Scientist: The target is an XRE family transcriptional regulator from Cyanophyceae, possibly just one domain of it.

Its sequence is: MTRTTNQNLTDITDIFPFVIKTEEQYNKALSITESLFFKENRNQEEEKALDVWTVLIEMYENQQFSPGSEATPVSTLNTLMESQGITQADLVREGIGSSGVVSEIVNNKRTISNKQAKKLAEIFHVSPEVFIHFD

The starting design is a 75-residue minibinder: MKKTKKEIARALWEIRKEADEKIGVNFPLSSIIRAYKDGDLLKYIAKAYDYASNHYGKSPEAREEILEKLKELAQ

The two are predicted to dock like this:
């Protein structure tokens, strides 16, 4: 009885590595990696598993996002709103769009159009290029 | 201020979870692991701060909390 409970603490090595293609798979891989990374006194099998899972999550992360200094049009908009005290209701009043459209823009669910970028530039006194996405 | 490498890595791991849940920002977890091994955790924290500062997501209040935690961790 007691010996089998110790094996349950290492059951994560029984999960065969897989190429990560979905967010669900990514979240599972993160959980496995967390268990391995913070485990005290990893055995050789656990060390190998940690190395493999680290590579697999890195591959997915490199395709999906980069942390760093890159600003996006939406991140810039949110920064300017916070610093100048401009609310979503103010943007609706200024004609950026309906409350639903403005909400989707500030939550990164809708792209800022060139027309909206020009209006935002006037509101915040910046170049419209900060709000324009270039393909 | 006198946190060990392991304590910093655990704090970053928890901050990453919080950012994902509360503002939808996914810091690269693989970068925490590699920064830990290479002793570059402060460099990683600076990158995470910059990324979070440019991404508001769902909650400006949660974003500010995350930025404060990253700032404290970098001291």
């Amino acid at each position: 009885m007691t010996r089998t409970t110790n094996q349950n603490l290492t059951d994560i090595t029984d999960i065969f590595p897989f190429v990560i293609k979905t967010e669900e798979q990514y979240n599972k891989a993160l959980s496995i990696t967390e268990s391995l990374f913070f485990k005290e006194n990893r055995n050789q099998e656990e060390e190998k598993a940690l190395d493999v899972w680290t590579v697999l999550i890195e591959m997915y992360e490199n395709q999906q996002f980069s942390p760093g200094s890159e600003a996006t049009p939406v991140s810039t908009l949110n920064t300017l709103m916070e610093s100048q005290g401009i609310t979503q209701a103010d943007l609706v009043r200024e004609g950026i769009g309906s409350s639903g459209v403005v909400s989707e823009i500030v939550n990164n669910k809708r792209t800022i159009s060139n027309k909206q970028a020009k209006k935002l530039a006037e509101i915040f006194h910046v170049s419209p290029e900060v709000f324009i996405h270039f393909d | 201020m006198k946190k060990t490498k392991k304590e910093i890595a655990r704090a970053l791991w928890e901050i990453r979870k919080e950012a994902d849940e509360k503002i939808g920002v996914n810091f690269p977890l693989s970068s925490i692991i590699r920064a830990y091994k290479d002793g570059d955790l402060l460099k990683y924290i600076a990158k995470a701060y910059d990324y979070a500062s440019n991404h508001y997501g769902k909650s400006p209040e949660a974003r500010e909390e995350i930025l404060e935690k990253l700032k404290e961790l970098a001291q």

Where does it sit?

Colleague: On a mostly helical surface, where the target's Leu30, Phe37 and Phe38 lie among the acidic Glu34, Asp51, Glu58 and Glu61. All structures and binding changes here are computed predictions, not observations.

Scientist: Binder Arg34, in helix 2, forms a salt bridge with target Glu58. What happens to affinity with Arg34→Pro?

Colleague: Predicted affinity holds steady, so the swap is left out. Proline makes no lasting contact, but the binder shifts and its Arg10 pairs with target Glu34, perhaps compensating.

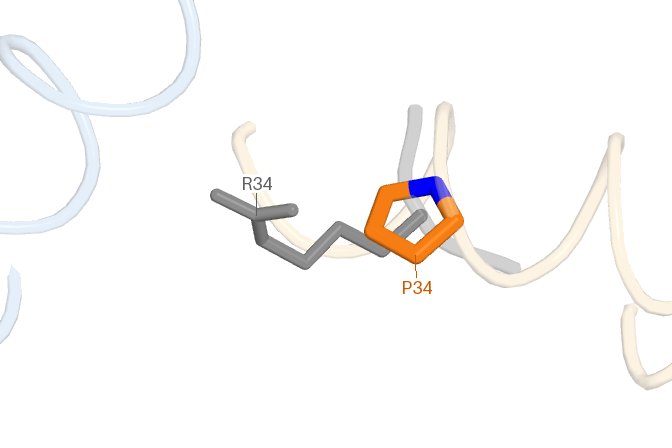
Arg34→Pro, with the old side chain gray and the new one orange; target residues, when near enough to appear, are blue. Throughout, dashed lines are the polar contacts of just the one model drawn; the discussion ignores those that don't recur across predictions.

Scientist: Binder Arg16 hydrogen-bonds to target Tyr26, while binder Asp20 has no steady partner. Which direction does binding move with Arg16→Lys + Asp20→His, both in helix 1?

Colleague: Nowhere; the prediction stays flat, and neither is kept. Lysine preserves the bond and meets target Leu30, while histidine grazes target Glu23, apparently adding little.

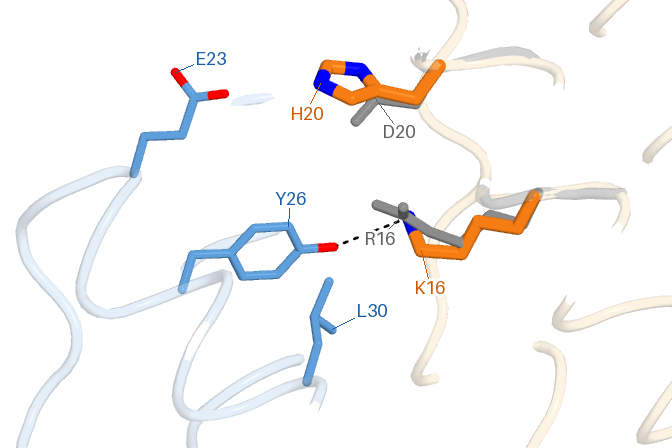
Arg16→Lys + Asp20→His beside target Glu23, Tyr26 and Leu30.

Scientist: Suppose Tyr56→His is introduced, at a binder loop position without a stable target contact. What happens?

Colleague: Little change is predicted, so tyrosine stays. Histidine doesn't engage the target either, though binder Arg10 again pairs with target Glu34.

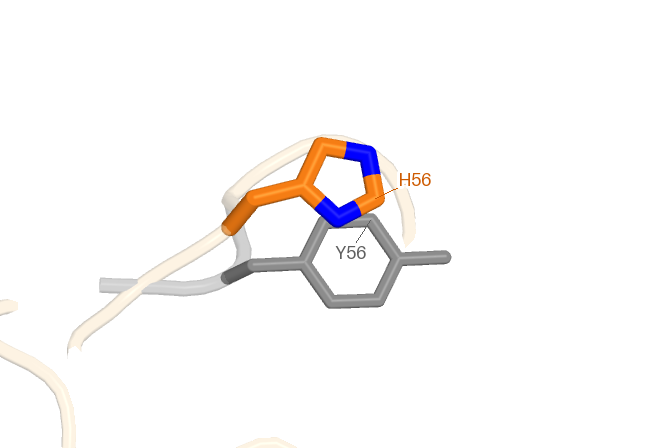
Tyr56→His in a binder loop.

Scientist: Binder Phe27, also in a loop, likewise lacks a target partner. Would Phe27→Ile beat the best design so far?

Colleague: Probably not; they're modelled as even, and the starting design stands. Isoleucine finds no partner, while the shifted binder gains that same Arg10 bridge.

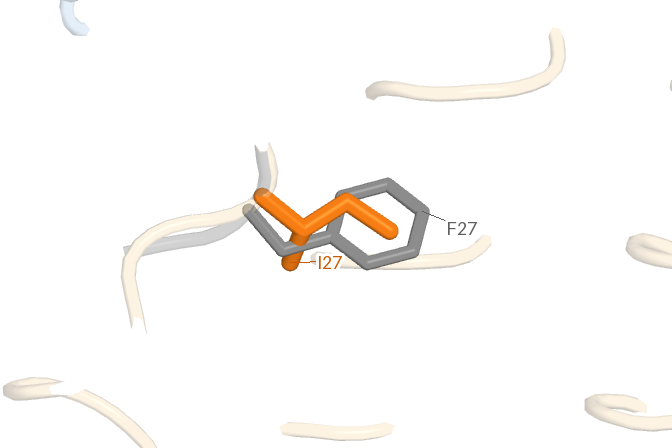
Phe27→Ile in a binder loop.

Scientist: Assume Arg16→Gln replaces the arginine bonded to target Tyr26. Is binding predicted to drop?

Colleague: No, it's predicted to rise, and Gln16 is carried forward. Glutamine holds no steady contact; the binder shifts, its Trp13 leaves target Thr33, and its Arg10 bridges to target Glu34. That bridge also appears in neutral variants, so the contacts don't explain the gain.

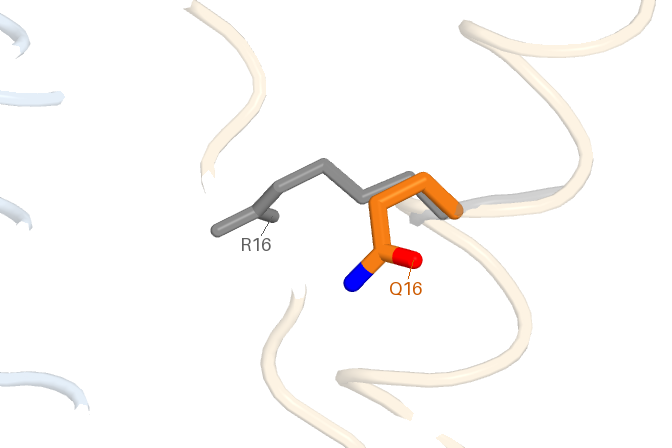
Arg16→Gln in binder helix 1.

Scientist: What happens to affinity when Arg34→Tyr replaces the arginine paired with target Glu58?

Colleague: Predicted affinity rises, and Tyr34 joins the design. In an adjusted pose, its ring lies against target Thr54 and Glu58, and it hydrogen-bonds to Glu58. Packing combined with a polar bond seems to suit this spot better than a salt bridge.

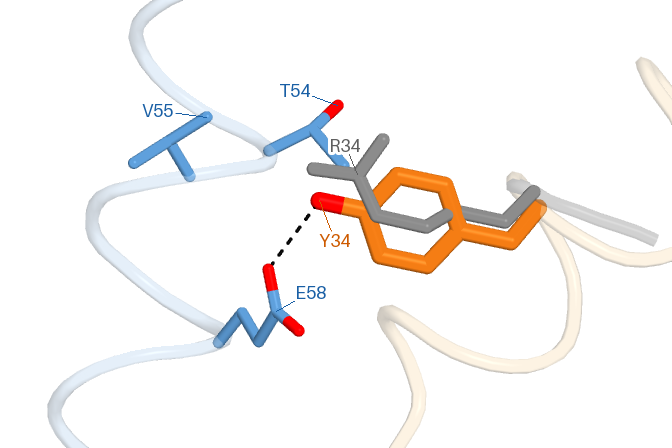
Arg34→Tyr beside target Thr54, Val55 and Glu58.

Scientist: Binder Trp13 rests against target Glu34, Phe37 and Phe38. Which way does binding move with Trp13→Phe?

Colleague: Downward in the prediction, so tryptophan stays. Phenylalanine touches the same residues, but the binder moves and loses its Arg10 bridge. The smaller ring may fill the space less well.

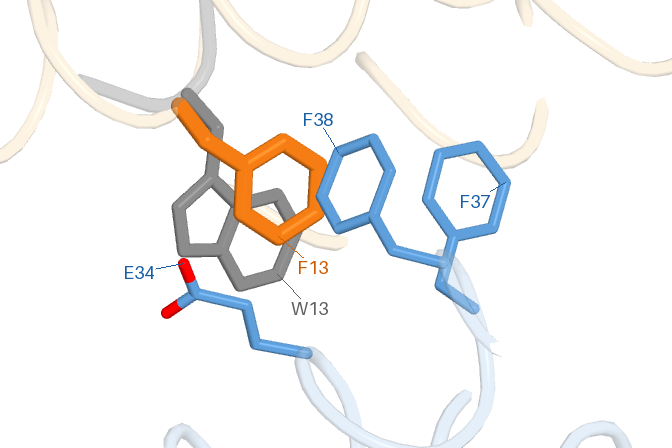
Trp13→Phe beside target Glu34, Phe37 and Phe38.

Scientist: Suppose Tyr34→Phe is introduced, where the tyrosine meets target Thr54 and Glu58. What happens to binding?

Colleague: It's expected to weaken, so tyrosine remains. The packing survives a shift in pose, but the hydrogen bond to target Glu58 goes, suggesting that the hydroxyl matters.

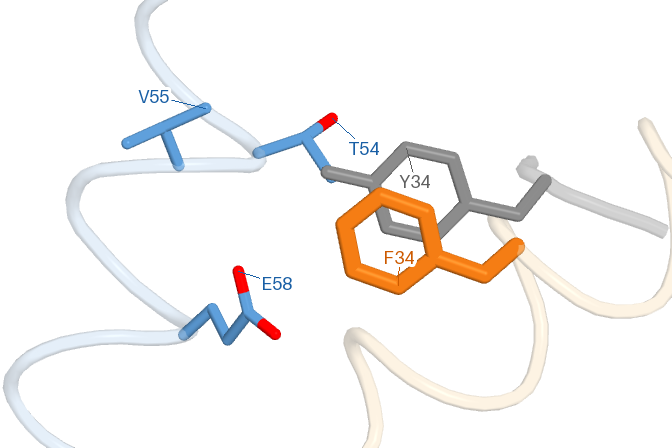
Tyr34→Phe beside target Thr54, Val55 and Glu58.

Scientist: Binder Arg10 bridges to target Glu34 and leans on target Phe38. Would Arg10→Tyr beat the best design so far?

Colleague: Probably not; it's predicted to fall short and is set aside. The pose changes, and tyrosine keeps the Phe38 contact but cannot form the salt bridge, which is the likely cost.

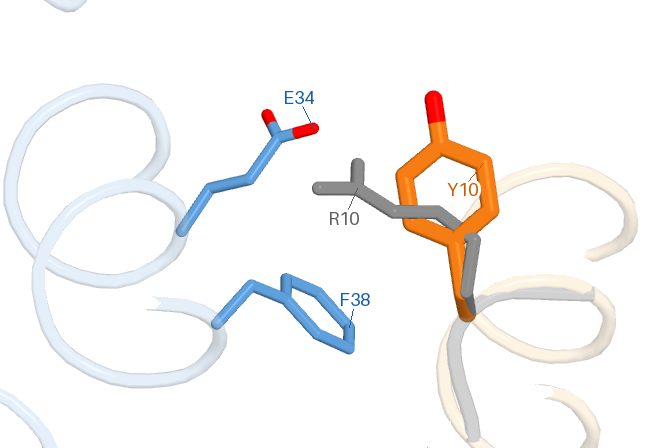
Arg10→Tyr beside target Glu34 and Phe38.

Scientist: In helix 2, binder Ser30 touches target Ile57 and Glu58 and hydrogen-bonds to Glu61, while binder Ile33 sits against target Phe37 and Thr54. Is binding predicted to drop with Ser30→Asn + Ile33→Tyr?

Colleague: Yes, it's predicted to drop sharply, and both are discarded. No reliable bound arrangement emerges. Larger side chains may crowd this close-fitting stretch, but neither swap can be singled out.

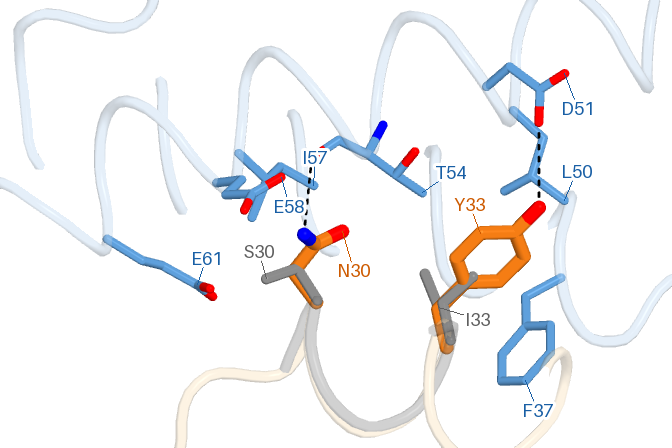
Ser30→Asn + Ile33→Tyr with target residues including Phe37, Thr54, Ile57, Glu58 and Glu61.

Scientist: Binder Tyr34 engages target Thr54 and Glu58; binder Ser53, in helix 3, has no steady partner. What happens to affinity with Tyr34→Arg + Ser53→Ala?

Colleague: Computed affinity falls, so neither is adopted. In a shifted pose, arginine regains its bridge to target Glu58 without the ring's packing, and alanine finds no contact. That fits the earlier preference for tyrosine, though alanine could contribute.

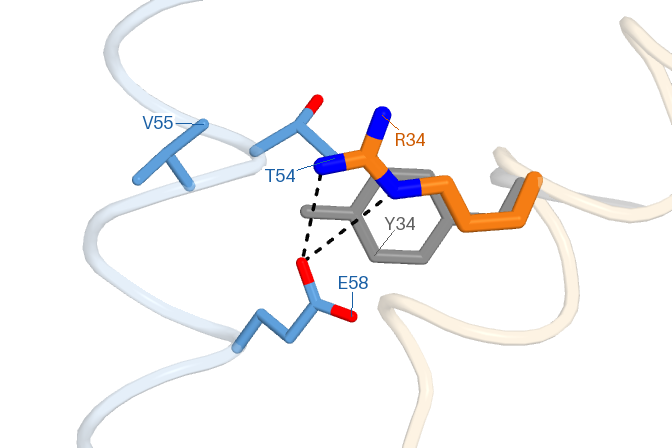
Tyr34→Arg beside target Thr54, Val55 and Glu58.

Scientist: Binder loop residue Pro28 now touches target Glu61, while binder Tyr51, in helix 3, holds no target contact. Which direction does binding move with Pro28→Glu + Tyr51→Arg?

Colleague: Downward, as modelled, and the pair is dropped. Glutamate still touches target Glu61, and arginine gains nothing. Lost loop rigidity or the missing tyrosine could be responsible; the contacts don't say.

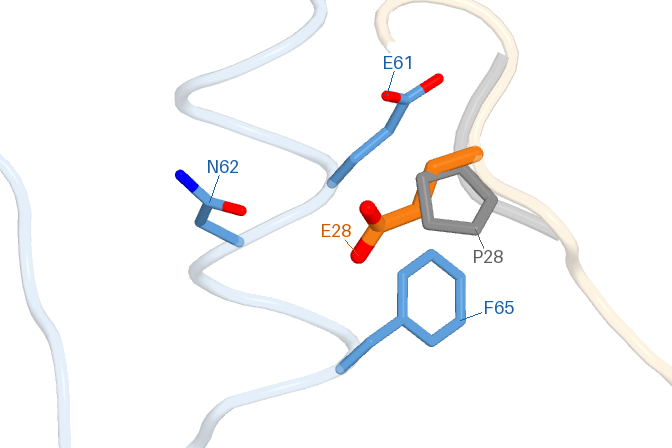
Pro28→Glu beside target Glu61, Asn62 and Phe65.

Scientist: Binder Ala9, in helix 1, sits against target Phe37. Suppose Ala9→Met is introduced?

Colleague: Predicted binding weakens greatly, so alanine stays. Methionine reaches target Phe37 and Phe38, but binder Trp13 loses target Phe37 and binder Ser30 loses target Ile57. The extra bulk probably pushes the binder out of position.

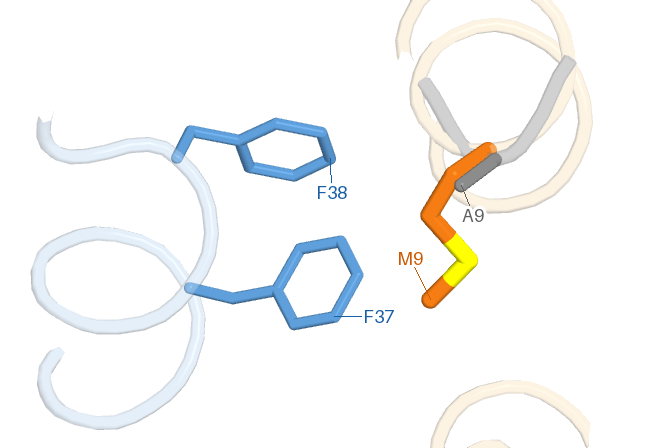
Ala9→Met beside target Phe37 and Phe38.

Scientist: Would Tyr51→Glu alone, at that position without a steady target contact, beat the best design so far?

Colleague: Probably not; it falls short in the prediction and isn't kept. Glutamate makes no contact either, leaving the loss unexplained. The tyrosine might support the binder's own fold.

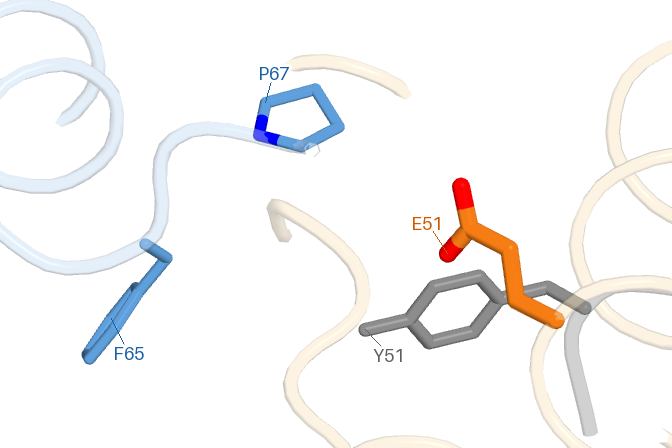
Tyr51→Glu with target Phe65 and Pro67.

Scientist: Binder Glu14 lies near the like-charged target Glu34, and binder Pro28 touches target Glu61. Is binding predicted to drop with Glu14→Arg + Pro28→Asn?

Colleague: Yes, a drop is predicted, so both are left out. Arginine removes the like-charge pairing but finds no partner, and asparagine meets target Glu61 and Pro67. The binder shifts and loses its Arg10 bridge. That loss, or a looser loop, may outweigh any benefit.

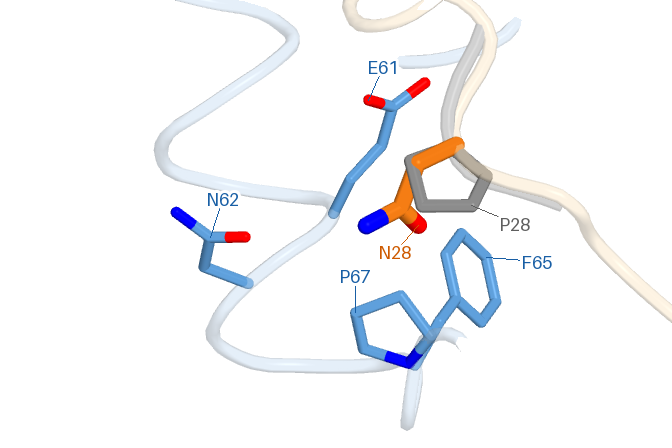
Pro28→Asn beside target Glu61, Asn62, Phe65 and Pro67.

Scientist: Neither binder Asn26, in a loop, nor binder Lys43, in helix 3, currently has a stable target contact. What happens to affinity with Asn26→Arg + Lys43→Ser?

Colleague: Predicted affinity rises, and both are carried forward. As the pose adjusts, arginine forms a salt bridge with target Glu23 and lies against target Phe65, while serine stays unengaged. Arginine is the likelier contributor, but no variant separates them.

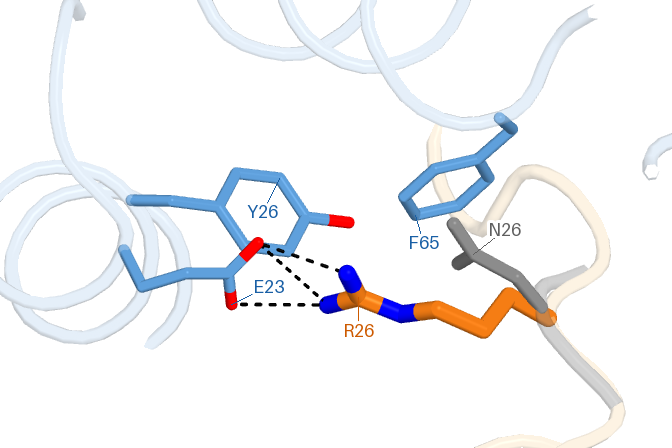
Asn26→Arg beside target Glu23, Tyr26 and Phe65.

Scientist: Binder Ile33 contacts target Phe37 and Thr54, and binder loop residue His55 just brushes target Glu70 and Ala71. Which way does binding move with Ile33→His + His55→Asn?

Colleague: Steeply downward in the prediction, so neither stays. The new histidine touches target Phe37, Leu50, Asp51 and Thr54, hydrogen-bonding to Thr54, while asparagine has no steady partner. The shifted binder gains contacts elsewhere, but its Pro28 leaves target Glu61 and its Ser30 leaves target Ile57. A polar ring may fit poorly here despite touching more, though the swaps aren't separated.

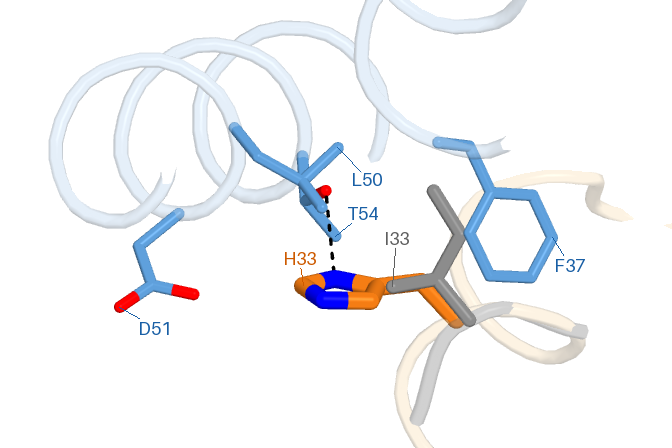
Ile33→His beside target Phe37, Leu50, Asp51 and Thr54.

Scientist: Which design is best overall?

Colleague: The one carrying Arg16→Gln + Asn26→Arg + Arg34→Tyr + Lys43→Ser. It's predicted to bind far better than the start, with a confidently modelled interface.

Its sequence is: MKKTKKEIARALWEIQKEADEKIGVRFPLSSIIYAYKDGDLLSYIAKAYDYASNHYGKSPEAREEILEKLKELAQ

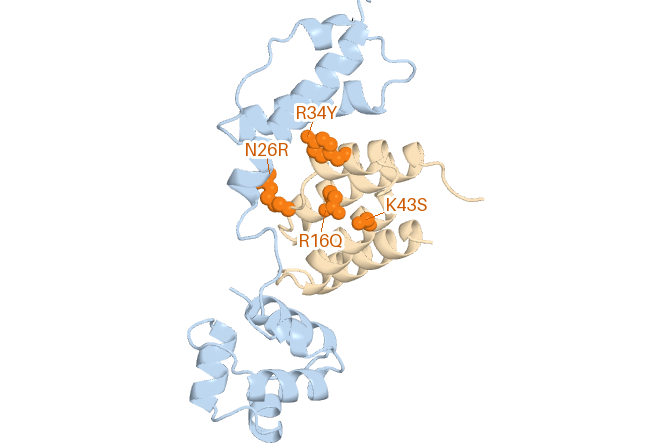
The final complex, with the target pale blue, the binder pale orange and the changed side chains as orange spheres.

Scientist: So what does this target want from a binder?

Colleague: The predictions favor a close fit around target Phe37 and Phe38, supplied by the binder's small Ala9, large aromatic Trp13 and nonpolar Ile33. They also favor partners for the surrounding acids: binder Arg10 for target Glu34, binder Tyr34 with its hydroxyl for target Glu58, the binder's compact Ser30 for target Glu61, and probably binder Arg26 for target Glu23.

On the binder, they argue against bulk at position 9, a smaller ring at 13, and losing the charge at 10 or the hydroxyl at 34. Tyr51 seems worth keeping, as do Pro28, Ser30 and Ile33, although the evidence for those three comes only from paired swaps. Extra contacts aren't favored in themselves, particularly when they disturb the existing fit.